# Reshaping a nanobody against EcaC

A small alanine, the middle of three where a helix gave way to a loop, marked our site on EcaC from Kibdelosporangium sp. MJ126-NF4. Every structure and binding outcome here came from a prediction model, and none was measured.

The target sequence: MGMAARPIMQQPVDEKDHQRVREIVAEMDAALADLDATRFDARFTADAVFTTPAGQRFVGWEDITAYHQQALAAAPDGYRSHYTIDRLAFPTTDVAVVWVRQQVSLAEGTFSNVGTWVLIKKENTWWIHTIQNTGVK

The starting nanobody: QVQLVESGGGLVQSGDSLRLSCTASGRSISTLSLGWYRQAPGKRRELVADISSGGRINYADSVKGRFTISRDNTKDTVYLQMNSLKPEDTAVYYCNAFSFRTYEQYWGKGTQVTVSS

Structure prediction before any mutation:
């Protein structure tokens, strides 16, 4: 008797759910282009967790948005950010995992971060519960 | 490693002025965004003013017209000129620095400002 094959956790999902998750990433990208923390943080759950590429962890929407309001208000001239989706998967019909690359442009050069985003569908609405970022050398 | 040391706090009377300084060591501040925050007893720390590496400035509404933030990159120092001080300005004032390259944030230990009526 051979070992059972490793399961594939990806579930069939409605194309509208796939589209909505991609649209959330695009909305957050546009919010950063406008340096608009209110729009950037609009989809976080009340108990969301956000970890910066430097390893600083913020727990709860209030702390997350206080951090983003602060940081974006002080953004230097020429700061630009662009998100690219490397992979999108649905381990369940109500859970999406997005692997996102952020490219950041500053006067001193271009830098990147990668992130794992976990989104949860509740009452037909997708919310961001967790974003974990890692700096790329 | 960036270390921030505030100075210039003290006890003053309503209407007086103070100038706070924050000197950085460990690296140049030229690529950092800098700010002043304050925390009164029993309250959350709040933004007073910040200044980006390119010179863009923001103020809290409660201090606009009275406080002025500035930076001197050759001395690795950020300043807060506080005019027309009020008892409501009483707080510990903290210097903050942030790198948009590394997303690292640095805080000073704070300097006390007390404004008597």

We count sequentially along each chain, without antibody numbering, so that alanine was target A74. The binder initially met it with S33 in CDR1, D50 in CDR2 and F100 in CDR3, while framework Y37 hydrogen-bonded to target Q70. Each round mutated the parent sequence, meaning the best design so far.

1. We began with N58G/Q105A. Binder N58, in CDR2, had hydrogen-bonded to the backbone of target A73, while Q105, in CDR3, had grazed target Q56. The predicted consequence was weakened binding. No reliable pose emerged, so the lost hydrogen bond was only a possible cause.

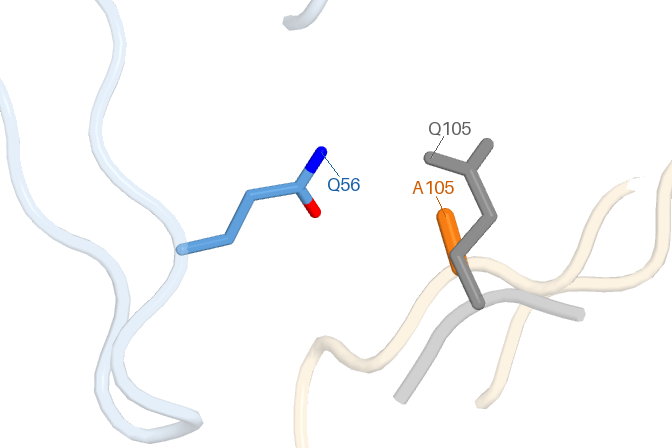
Binder Q105A beside target Q56, with the old side chain gray, the new one orange and the target's residues blue. In every panel, a dashed line is a polar contact in that particular model; the text follows the consensus of the predictions, so the two can differ.

2. Next came Q105N alone, shortening the binder amide that had brushed target Q56. With it in place, the modelled target was engaged worse than by the parent sequence. The binder could not be placed with confidence, and so light an original contact did not explain the loss.

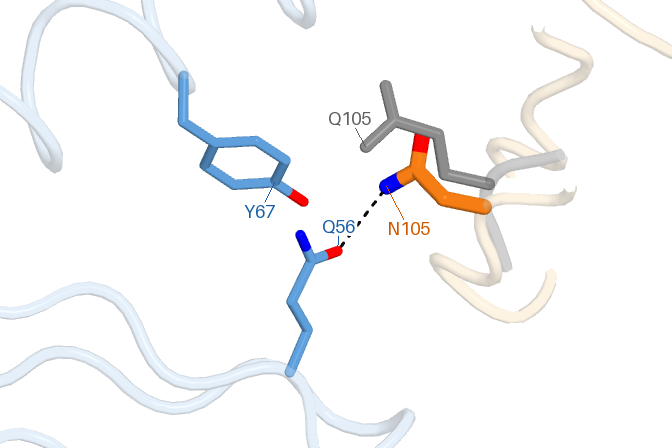
Binder Q105N with target Q56 and Y67.

3. S53R/T102I changed a CDR2 serine that had skimmed target P76 and a CDR3 threonine just reaching target A54. When the pair was introduced, the computed verdict was impairment. The pose was uncertain; either larger side chain might have crowded the interface's edge.

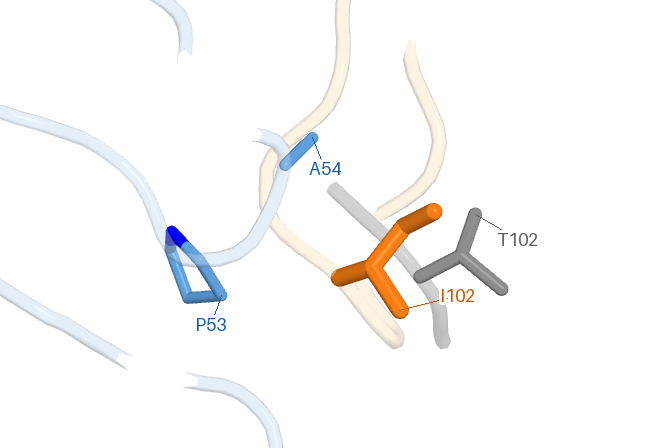
Binder T102I with target P53 and A54.

4. E104Y/Q105N altered CDR3 neighbours that had lightly touched target A54 and Q56, respectively. The predicted outcome, against the parent sequence, was a loss. No dependable pose resulted, and since Q105N had already lost alone, the tyrosine could not be singled out.

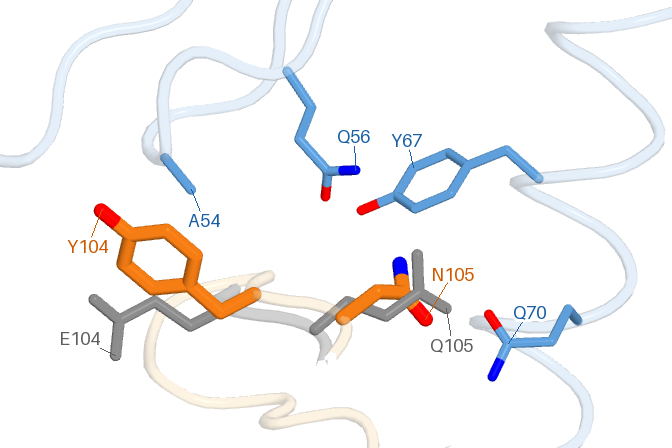
Binder E104Y/Q105N with target A54, Q56, Y67 and Q70.

5. Then came R56M/E104M. Binder R56, in CDR2, had formed a salt bridge with target D77 and a hydrogen bond to the backbone of target A75; binder E104 had grazed target A54. Probably, by the model's account, the pair left the binder holding less tightly. Its placement was unresolved, but methionine could make neither of arginine's polar interactions, a plausible cost.

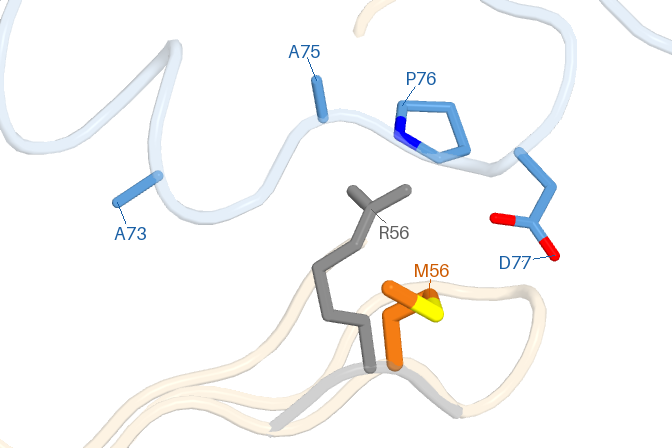
Binder R56M with target A73, A75, P76 and D77.

6. In S52N/Q105N, the CDR2 serine had scarcely reached target A74, A75 and P76, and the glutamine had brushed target Q56. The pair appeared to improve predicted binding and became the parent sequence. Binder N52 lay against target A74 and hydrogen-bonded to the A75 backbone. Binder N105 hydrogen-bonded to target Q56, and binder R56 added a bond to the backbone of target A73. Because Q105N alone had lost, the gain pointed to S52N, whose longer amide probably reached backbone that serine could not.

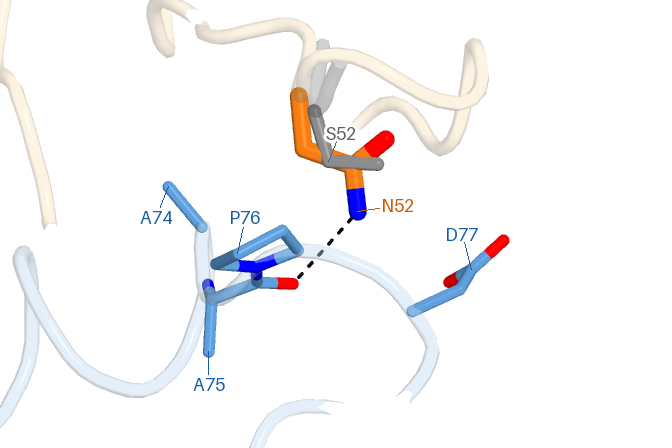
Binder S52N with target A74, A75, P76 and D77.

7. S33M/D50L replaced a binder serine that had hydrogen-bonded to the backbone of target A74 and an aspartate by then only skimming target Q70 and A74. The consequence was weaker computed binding. Binder M33 rested against target A74 without the bond, and L50 remained marginal. Nonpolar contact apparently did not repay the polar loss, though neither mutation was tested alone.

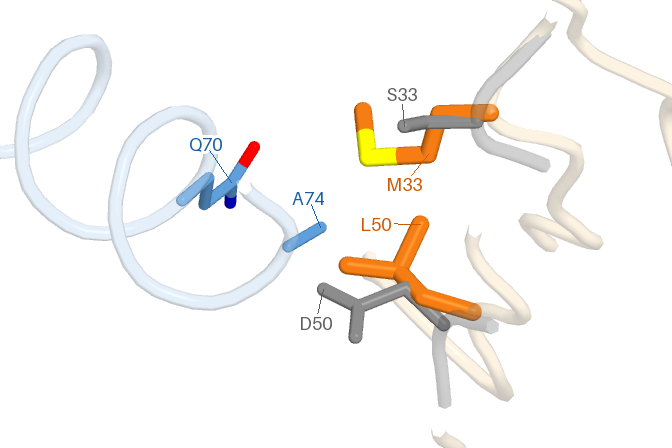
Binder S33M/D50L with target Q70 and A74.

8. N58Q/Y103W enlarged two binder residues. N58 had bonded to the backbone of target A73; Y103, in CDR3, had leaned on target P53 and hydrogen-bonded to target Q102. With both in place, predicted engagement was worse than the parent's. No trustworthy pose remained. The longer amide, the bulkier ring or the missing hydroxyl could each have mattered.

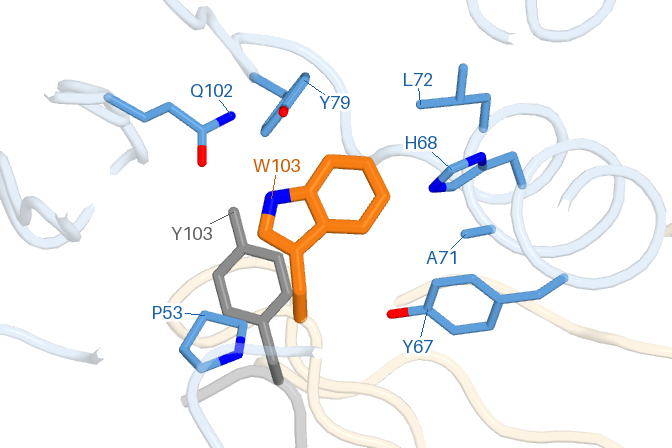
Binder Y103W with target residues including P53, Y67, Y79 and Q102.

9. N58H/E104I revisited the binder's bond to the backbone of target A73 and its glancing contact with target A54. The computed verdict was essentially no change, and the parent stayed. Binder H58 kept the bond and nestled against A73, while I104 remained peripheral. Histidine seemed an adequate hydrogen-bonding substitute.

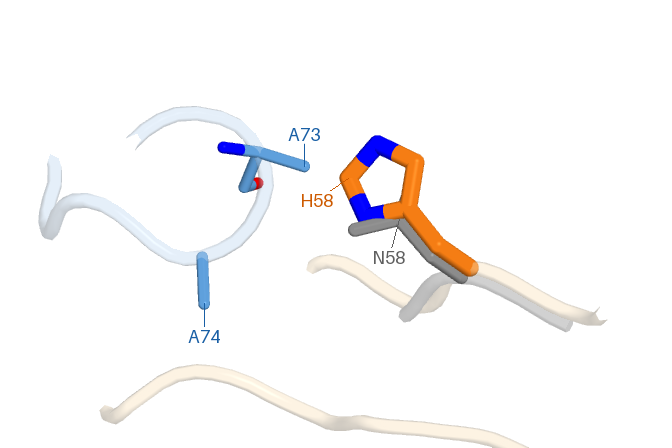
Binder N58H with target A73 and A74.

10. S33K/Y103G changed the serine bonded to the backbone of target A74 and the tyrosine contacting target P53 and Q102. Compared with the parent sequence, the predicted outcome was a loss. The binder shifted: K33 lay along target Q70, A73 and A74, while G103 hardly reached target Q56 and Y67. Binder N96 and F98 gained contacts, but Y37 and N52 lost packing, and framework R44 lost a salt bridge to target D63. Removing the ring or lengthening the serine may have unseated it.

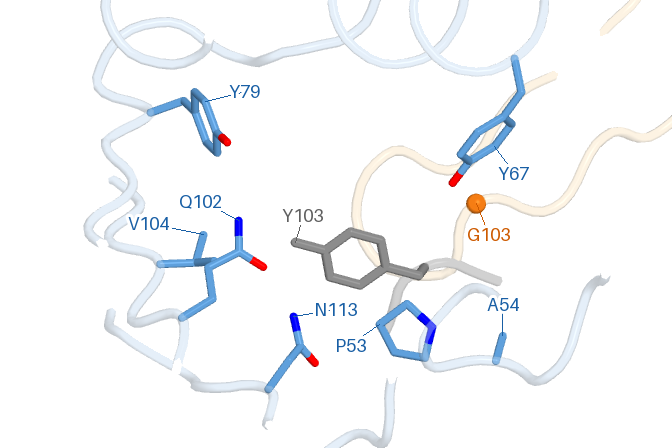
Binder Y103G with target residues including P53, Y67, Q102 and N113.

11. N52F/S53Y put aromatic rings into CDR2, where N52 had contacted target A74 and bonded to the A75 backbone, and S53 had grazed target P76. This probably left the modelled binder holding far less tightly. No convincing pose was found. Phenylalanine could not supply the hydrogen bond, and the rings may have been too bulky beside the target's loop.

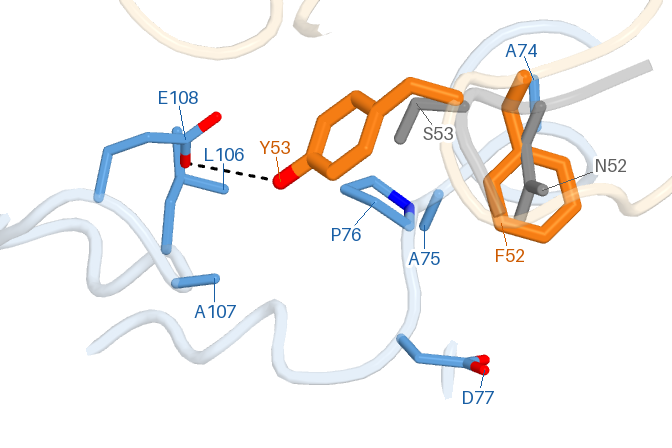
Binder N52F/S53Y with target residues including A74, A75, P76 and D77.

12. F100V shrank a CDR3 residue that had pressed against target A71, A74, A75, P76, Y79 and L106. It appeared to improve predicted binding greatly and was carried forward. Valine retained target A74, P76 and Y79. Binder N96 gained a hydrogen bond to target Q70, and binder F98 gained packing against target Y67. Binder S33 traded its bond to A74 for packing, while Y37 lost its bond and packing with Q70. The smaller hydrophobic side chain probably let its neighbours settle better, despite touching less itself.

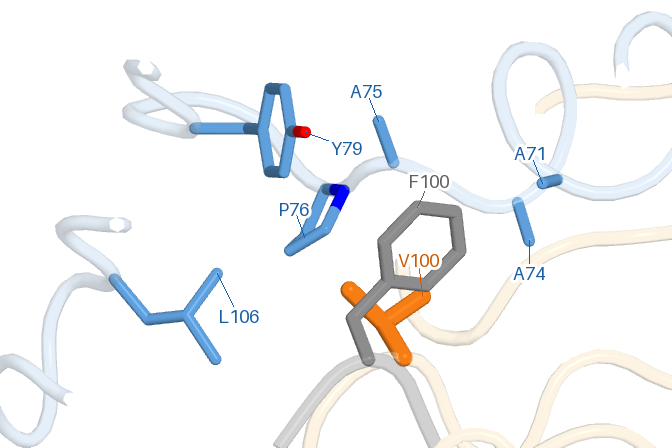
Binder F100V with target A71, A74, A75, P76, Y79 and L106.

13. S33A/D50I changed a serine now resting on target A74 and an aspartate just brushing target A73. The predicted consequence was roughly preserved binding, so the parent stayed. Binder A33 still met A74, and I50 lay against both alanines. Binder Y37 and N58 gained packing, while R101 lost its packing with target L106. The serine's hydroxyl seemed dispensable by this stage, and the other changes may have balanced out.

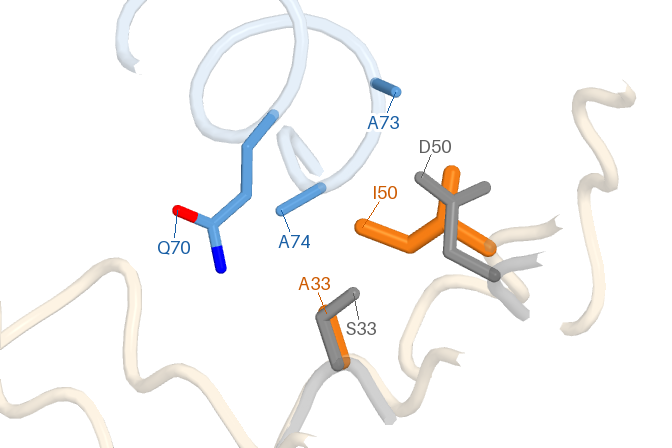
Binder S33A/D50I with target Q70, A73 and A74.

14. For N58Y/R101L, binder N58 had only skimmed target A73, whereas R101, in CDR3, had lain against target L106 and F111. With the pair in place, the target was predicted to be engaged far worse than by the parent. Without a credible pose, the cause stayed open: leucine perhaps lacked arginine's reach and attraction to an aromatic ring, or tyrosine fitted poorly.

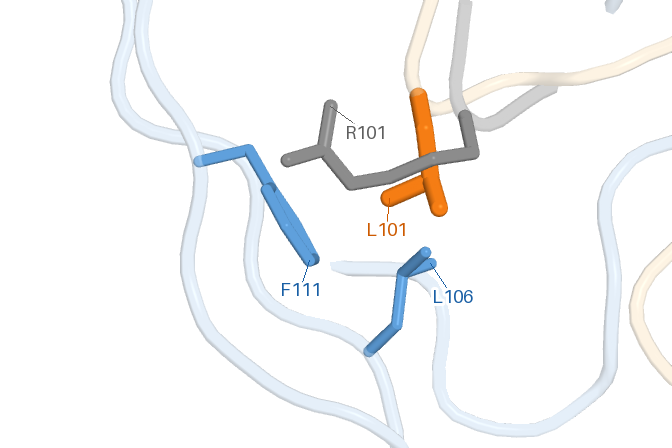
Binder R101L with target L106 and F111.

15. N58R/F98Y changed that same asparagine near target A73 and a CDR3 ring lying across target Y67, Q70, A71 and A74. The computed verdict was improvement, and both mutations were kept. Binder R58 settled against target A73, while Y98 retained the ring's contacts and added a hydrogen bond to target Y67. Either the arginine's reach or the new hydroxyl could have helped.

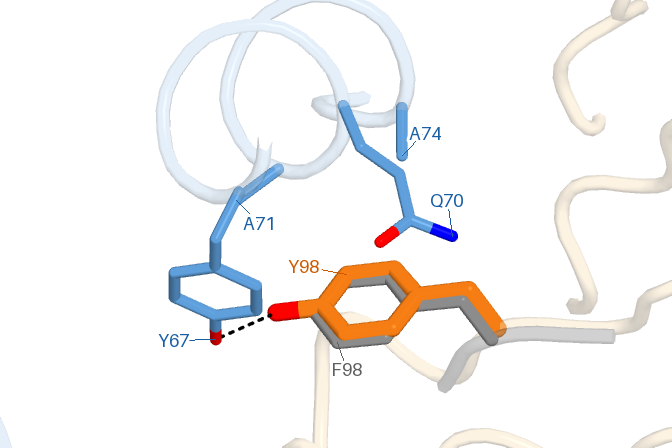
Binder F98Y with target Y67, Q70, A71 and A74.

The best design overall carried S52N/N58R/F98Y/F100V/Q105N and was predicted to bind far better than the start, with a confidently modelled interface.

Its sequence: QVQLVESGGGLVQSGDSLRLSCTASGRSISTLSLGWYRQAPGKRRELVADINSGGRIRYADSVKGRFTISRDNTKDTVYLQMNSLKPEDTAVYYCNAYSVRTYENYWGKGTQVTVSS

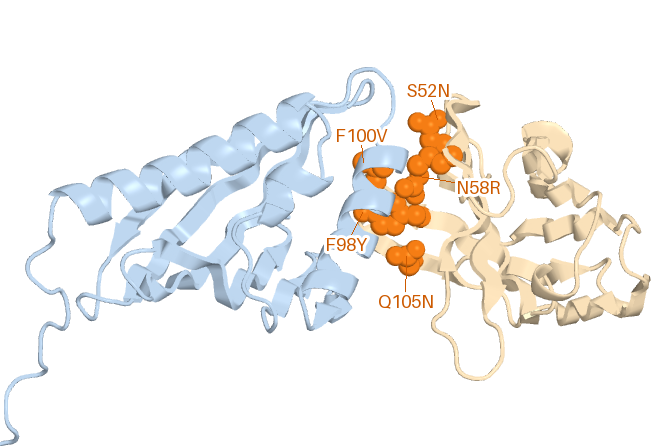
The whole final complex, with the target pale blue, the binder pale orange and side chains differing from the start as orange spheres.

So what did this target want? Around its helix end, the predictions favored hydrogen-bond donors: binder N52 and R56 reached the backbone of target A73 and A75, and R56 paired with target D77. At binder position 100, they strongly favored compact valine over phenylalanine against target A74, P76 and Y79. Binder Y98 along the helix and R58 beside target A73 were favored as a pair.

The favored design also kept long R101 against target L106 and F111, and aromatic Y103 against target P53, F111 and N113. Binder amides N96 and N105 bonded to target Q70, and binder R44 paired with target D63.

The predictions disfavored Q105N on its own, long side chains at binder position 33, rings at 52 and 53, and replacing R56, R101 or Y103, although all but the first of these warnings came from paired mutations. Overall, they favored a modest hydrophobic centre surrounded by polar side chains able to reach the target's backbone.